The target is a PTS EIIA type-1 domain-containing protein from Gammaproteobacteria.

Target sequence: MFSPFSLLHWHTSLDPQLKLRIRSPVDAFSHNRMASPEPLMASGLSGDGLWLELRGTTLYSPFTALFSRSNHTGQHLQFIHSSGLKLVLDFPLYCRDKHGVGFHWLVSEQAQVQAGQALLHYDKALLSKPGLSFGLFLRIAPHSKIQSIHCRAGYHQALQDDLLAIQLVSA

Starting minibinder sequence: PSHREIVDALREFLAALERAARRAARGDAEAKDEVVDLFNFVPEEAVRRFLRNAEASDDGTPDMEELIRLVREYLRIMEAQ

A model of the two together, with the target as the first chain:
Amino acid sequence: MFSPFSLLHWHTSLDPQLKLRIRSPVDAFSHNRMASPEPLMASGLSGDGLWLELRGTTLYSPFTALFSRSNHTGQHLQFIHSSGLKLVLDFPLYCRDKHGVGFHWLVSEQAQVQAGQALLHYDKALLSKPGLSFGLFLRIAPHSKIQSIHCRAGYHQALQDDLLAIQLVSA
Amino acid sequence: PSHREIVDALREFLAALERAARRAARGDAEAKDEVVDLFNFVPEEAVRRFLRNAEASDDGTPDMEELIRLVREYLRIMEAQ
Repeated sequence: MFSPFSLLHWHTSLDPQLKLRIRSPVDAFSHNRMASPEPLMASGLSGDGLWLELRGTTLYSPFTALFSRSNHTGQHLQFIHSSGLKLVLDFPLYCRDKHGVGFHWLVSEQAQVQAGQALLHYDKALLSKPGLSFGLFLRIAPHSKIQSIHCRAGYHQALQDDLLAIQLVSA
Repeated sequence: PSHREIVDALREFLAALERAARRAARGDAEAKDEVVDLFNFVPEEAVRRFLRNAEASDDGTPDMEELIRLVREYLRIMEAQ
């Protein structure tokens, strides 16, 4: 039985003692999942995550990983680090109505990617819906070695600012 | 979204899963296509179990019972809040 309670710990700054860091893949404001315009994202059914309100035009890989995206939708993205850490990103479901228009992919649907590599140019103006925040839902897949996940509220510059700090369980 | 909007969205998702399950029981091969994109909102371990169970089925009909039970339980928790 999974819990509806949040597993993310929100801060104004990340504790420098937490050394495992994930930089933001996008220029964005980070928000609690409740800021998502998609009620199923906000529900926490797929796990606790954060809403990234997008401000830029480009999505980058935050670390060297095996990258994959849904071939037919292009809206579900996965990054698997060699350690087994898995980062998951979802664009809003309504973006499917554009049938790929507004997404310019620089990599194939499955590829080995390097930290800092540009993967996608997105057209926010084309993909936005009036009255709705445009963004993506970000989460870390459950892993037995993760004790807690800490995130910083506010604006993040892609690849420059740490979005997450991960506390591992003690050996 | 408000608490009510979240509960309503979960109810709609559950209803979609139940409709797909009934269509699958009648042999409708397209039943899962109604709900496939919503699998992104289900815990990955449950999706993995669902796919293993579907591959084990002799007639290829997807078994949505575990997903329906999971979403129904989650909905009950959210409604109590």

All structures and mutation effects here are inferred from computed models rather than measured.

The first candidate carries Pro1Lys and Glu44Asp, and predicted binding falls sharply. In the parent sequence, Pro1 rests against the target's Pro39 and Ala42, while Glu44, in helix 3, forms a salt bridge with the target's Lys86. The candidate has no reliable docked position, so its contacts cannot tell us which mutation matters.

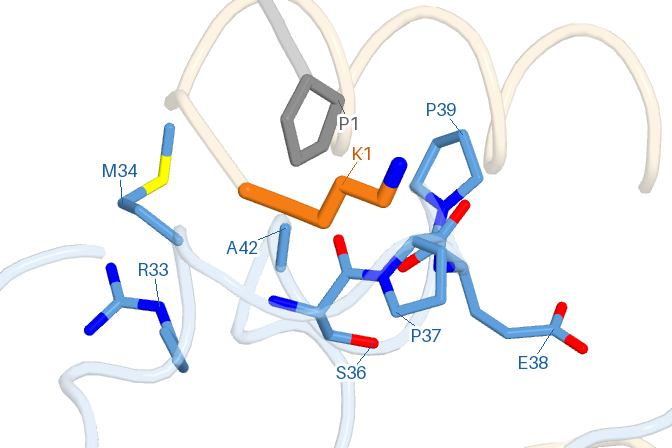
Pro1Lys laid onto the earlier pose near target Met34, Pro39 and Ala42, with the old side chain gray, the new one orange and target residues blue. Here and below, any dashes link polar atoms that lie close in one sampled model; the text goes by what most predictions agree on, which may be fewer bonds.

If you make Ile6Leu and Phe13Ser in helix 1, expected binding goes down a long way. Leu6 keeps the target's Ser43 but trades Met34 and Ala42 for Pro39. Phe13 lies against the target's Leu40 and Leu45, whereas the small, polar serine only grazes Leu40. The binder shifts, plausibly because this hydrophobic patch has lost its cover.

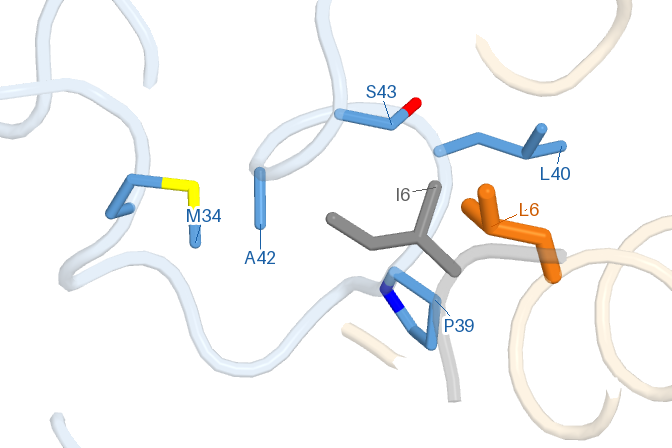
Ile6Leu beside target Met34, Pro39, Ala42 and Ser43.

For Glu45His with Glu79Asp, the predicted effect is negligible. Neither original glutamate has a lasting contact with the target. His45 just brushes the target's Ser3 and Pro142, and Asp79 remains uninvolved, so we keep the parent sequence.

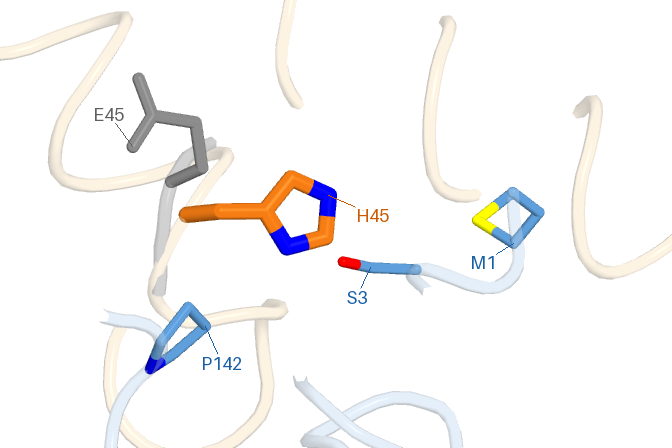
Glu45His near target Ser3 and Pro142, with the old binder laid onto the new pose.

Modelled affinity after Leu38Phe and Glu44Asp stands far below that of the parent sequence. Position 38, in helix 2, makes no consistent contact with either side chain. Asp44 loses the bridge to the target's Lys86, perhaps because it is one methylene shorter, and the binder's Asn40 loses its hydrogen bond to the target's His76.

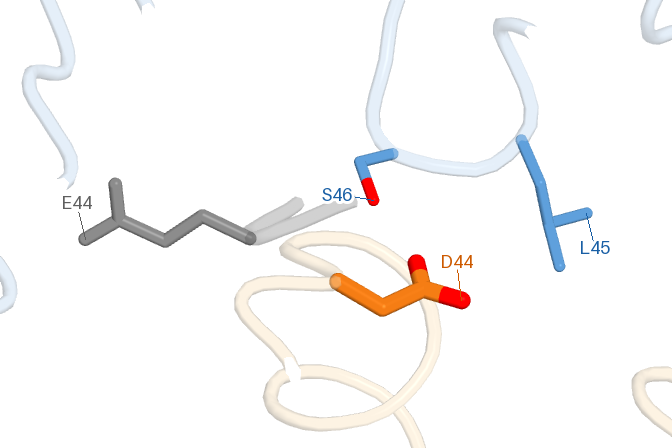
Glu44Asp near target Leu45 and Ser46, with the old binder laid onto the new pose.

With Asp37Lys and Tyr74Val, the binder is predicted to bind worse. Asp37, in helix 2, pairs with the target's Arg96, and reversing its charge removes that contact. Tyr74, in helix 4, spreads over the target's Phe2, Pro4 and Ser43 through Leu45, hydrogen bonding to the backbone of Ser43 and Gly44. Valine reaches only Leu45. Either loss could account for the decline.

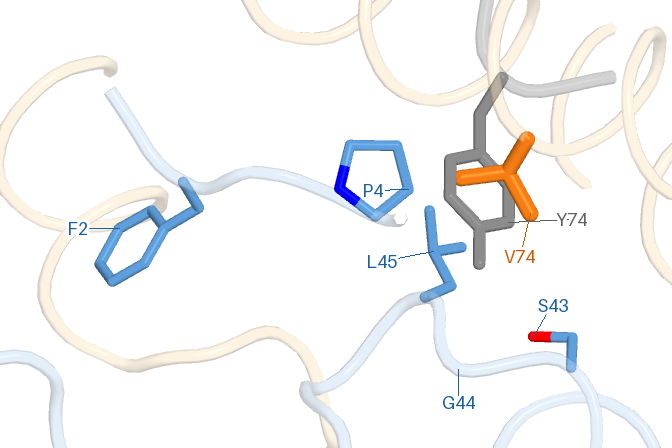
Tyr74Val with target Phe2, Pro4, Ser43, Gly44 and Leu45.

The next mutations are Leu38Glu and Pro43Asp, and the model predicts weaker binding. Glu38 gains a salt bridge to the target's Arg96, but the binder's Asp37 loses its own. In the loop after helix 2, Asp43 bridges to the target's Arg139 and makes a backbone hydrogen bond with Leu45, giving up proline's packing on Phe2 and Leu45. The new charge pairs may not repay the cost of shedding water and losing nonpolar contact.

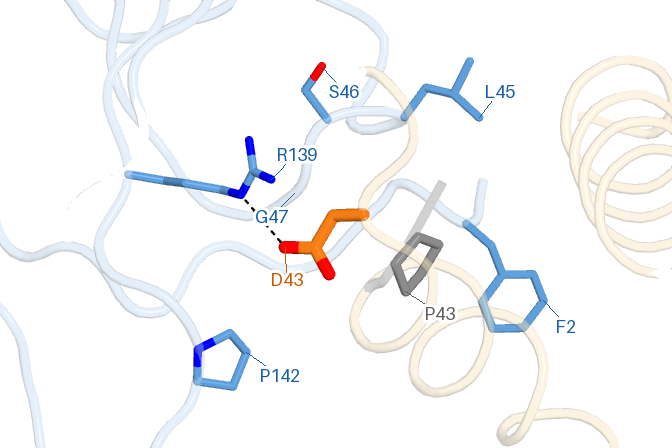
Pro43Asp among target Phe2, Leu45, Ser46, Gly47 and Arg139.

Make Asn40Leu and Leu70Asn, and predicted binding stays about where it is. Leu40 still leans on the target's His76, without the hydrogen bonds that Asn40 makes to His76 and Arg139. Asn70 touches the target's Phe2 as leucine does, joined now by the binder's Val42 and Val71. Those hydrogen bonds look dispensable, or the added packing offsets them. The parent sequence stays.

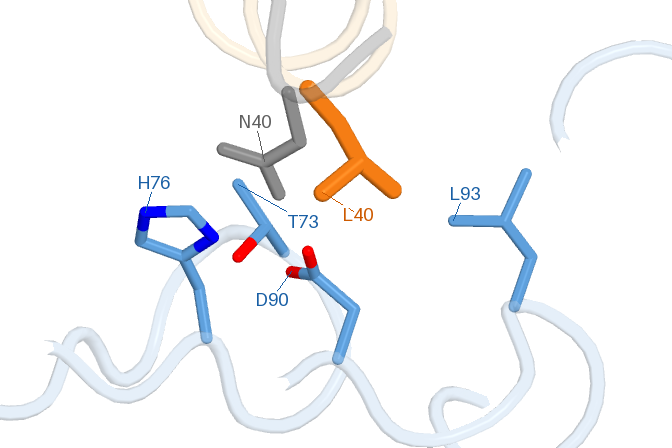
Asn40Leu beside target Thr73, His76, Asp90 and Leu93.

The Glu44Asp and Tyr74Phe candidate is computed to be detrimental. Asp44 again misses the target's Lys86. Lacking the hydroxyl, Phe74 cannot hydrogen bond to the target backbone and retains only Ser43 and Leu45 as the binder moves. The hydroxyl may help hold this pose, though the accompanying mutation clouds that reading.

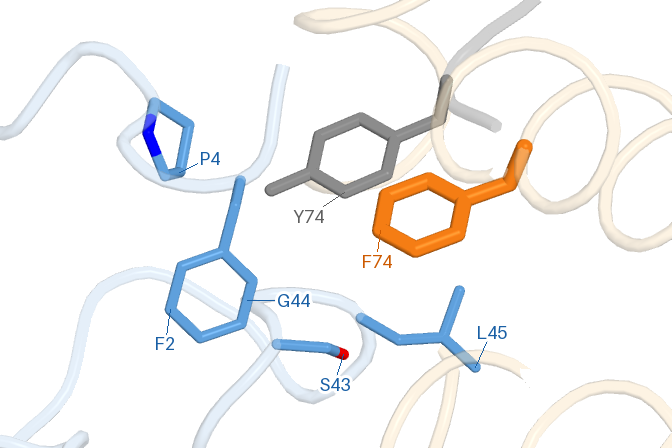
Tyr74Phe with target Phe2, Pro4, Ser43, Gly44 and Leu45.

After Asp37Ile and Glu44Asp, expected affinity sits far below the parent sequence's. Ile37 lies against the target's His72 and Arg96 but cannot form a salt bridge, and Asp44 merely skims Lys86. Both ion pairs are gone. Every candidate with Glu44Asp so far has declined, which makes it suspect, although it has never appeared alone.

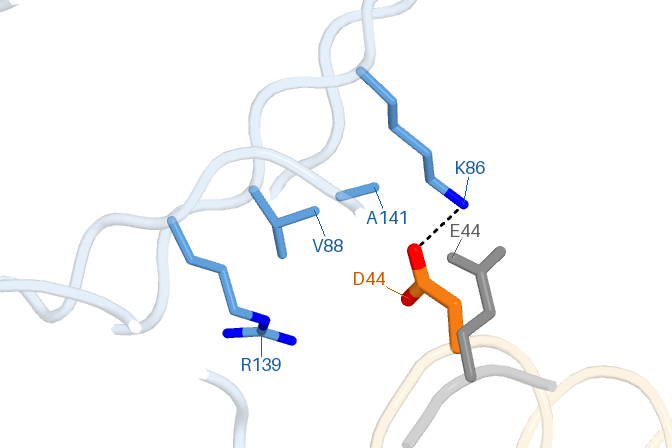
Glu44Asp near target Lys86, Val88, Arg139 and Ala141.

If Asp37Ser and Met78Ala are made, the binder is expected to hold the target less well. The short, neutral Ser37 loses the target's Arg96. In helix 4, Met78 only glances off the target's Ser43, while Ala78 meets Phe2, which the binder's Pro43 and Leu70 release. The missing carboxylate is a likely contributor.

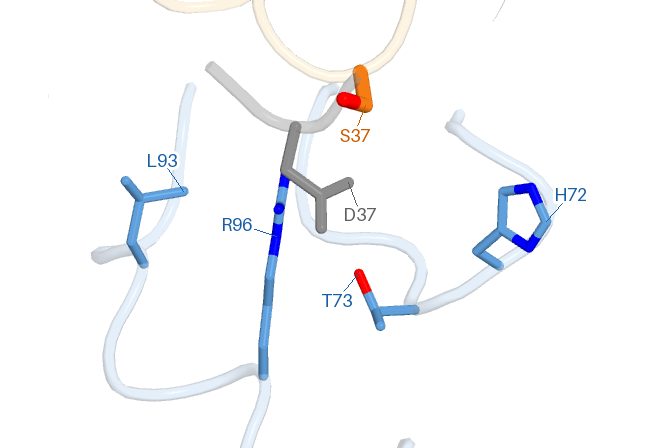
Asp37Ser near target His72, Thr73, Leu93 and Arg96.

Changing the binder by Val42Leu and Glu45Arg brings a predicted improvement. Loop residue 42 remains marginal, brushing the target's Leu45 as well as Ser46. Arg45 settles against the target's Pro142, where glutamate has no stable contact. Its long aliphatic stem may suit the proline ring, but the two effects cannot be separated. This candidate becomes the parent sequence.

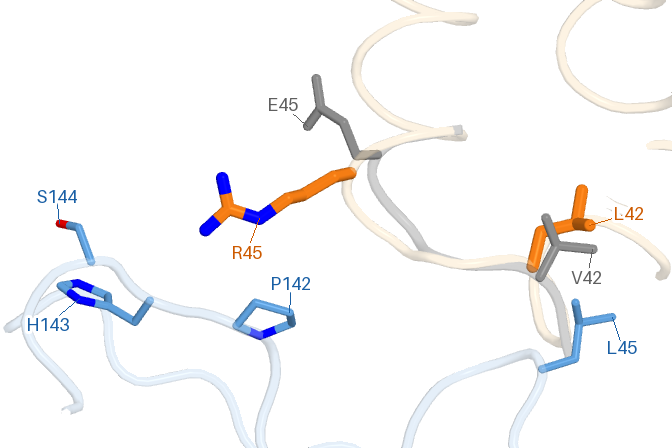
Val42Leu and Glu45Arg with target Leu45, Pro142, His143 and Ser144.

Put Pro1Val and Asp37Asn into this new parent sequence, and modelled binding goes down. Val1 keeps the target's Pro39 and Ala42, adding Pro37 and a backbone hydrogen bond with Met34. Asp37 contacts the target's His72 and bridges to Arg96, whereas Asn37, similar in shape but uncharged, scarcely reaches Arg96. That points toward the lost charge.

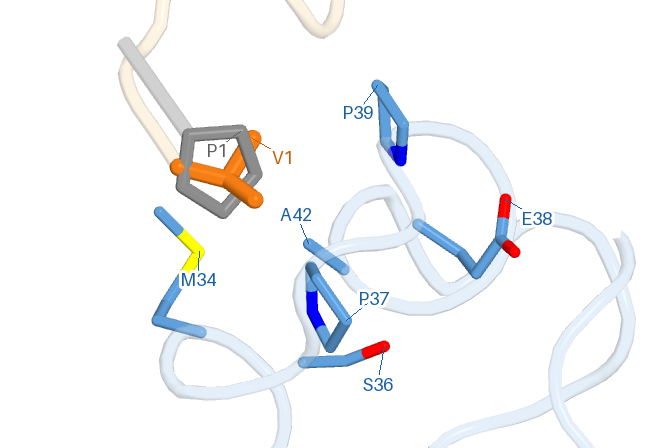
Pro1Val beside target Met34, Pro37, Pro39 and Ala42.

For Ala46Ser with Met64Arg, the prediction is a large benefit. Neither original residue engages the target. The binder's Ser46, in helix 3, lightly touches the target's Gly44 to Asp48 loop, and Arg64, in helix 4, stays clear, so their own contacts do not explain the gain. The binder repositions: Leu10 regains the target's Leu40 and Phe13 reaches Leu93, while Ile6 leaves Met34, Pro39 and Ala42. Both mutations pass into the parent sequence.

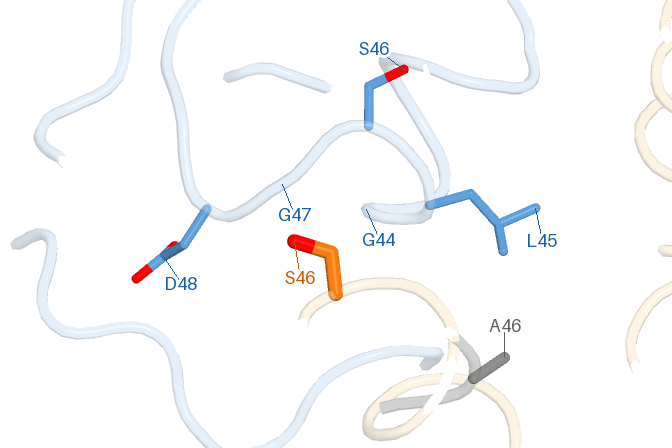
Ala46Ser beside target Gly44 through Asp48, with the old binder laid onto the new pose.

Predicted affinity after Phe41Met and Val47Arg lies far below that of the parent sequence. Phe41, in helix 2, sits among the target's Leu40, Met41, Asp90 and Leu93, and methionine keeps all but Asp90. In helix 3, Arg47 gives up valine's contact with the target's Leu45 and brings positive charge near Lys86. The pose changes, and lost packing with added repulsion is a reasonable explanation.

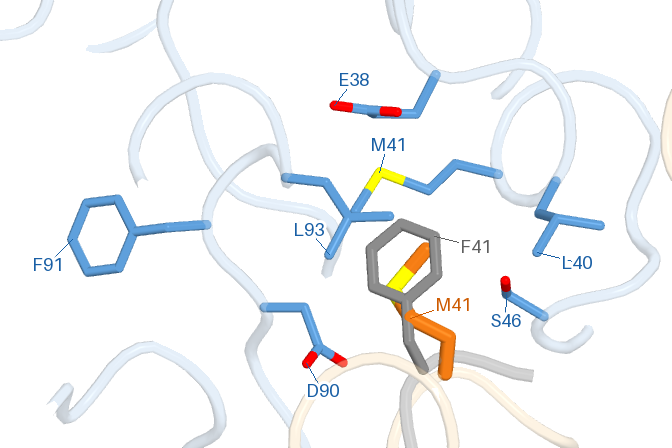
Phe41Met among target Leu40, Met41, Asp90 and Leu93.

With Phe41Tyr and Phe50Val, the binder is expected to bind more weakly. Tyr41 gains a hydrogen bond to the target's Glu38 but, like methionine, loses Asp90. Phe50, in helix 3, covers the target's Ser43 and Leu45, while the smaller valine touches Phe2 and Leu45. The extra hydrogen bond apparently fails to make up for the altered packing.

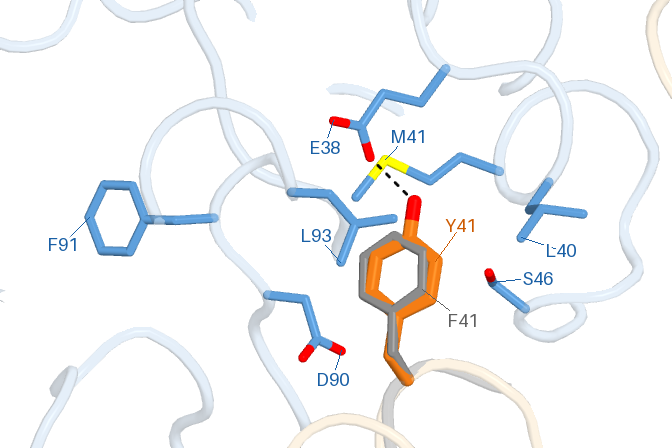
Phe41Tyr among target Glu38, Leu40, Met41, Asp90 and Leu93.

The best design carries Val42Leu, Glu45Arg, Ala46Ser and Met64Arg. It is predicted to bind far better than the starting binder, with a confidently modelled interface.

Final sequence: PSHREIVDALREFLAALERAARRAARGDAEAKDEVVDLFNFLPERSVRRFLRNAEASDDGTPDREELIRLVREYLRIMEAQ

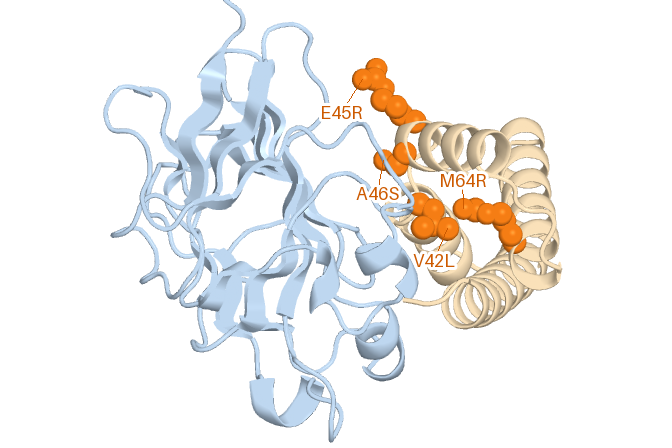
The final complex, with the target pale blue, the binder pale orange and side chains that differ from the start as orange spheres.

The predictions favor broad nonpolar cover of the target's Pro39 to Leu45 stretch and Leu93. The binder supplies it with aromatic rings at Phe13, Phe41 and Phe50, supported by Pro1, Ile6, Ala9, Leu10, Leu42 and Val47. They also favor aspartate at binder position 37, which pairs with the target's Arg96 in earlier poses and hydrogen bonds to Ser70 and Thr73 in the final one. At the rim, the binder's Glu30 hydrogen bonds to the target's His72 and Arg45 rests on Pro142. Ser46 and Arg64 are favored as a pair, for unclear reasons.

Because mutations always come in pairs, the cautions are inferences. The predictions argue against shrinking the binder's interface aromatics, removing the charge at 37, shortening Glu44, or placing arginine at 47 near the target's Lys86. They also favor keeping Tyr74, though its contacts belong to the earlier poses. Added salt bridges and hydrogen bonds bring no predicted gain in the candidates that give up packing for them.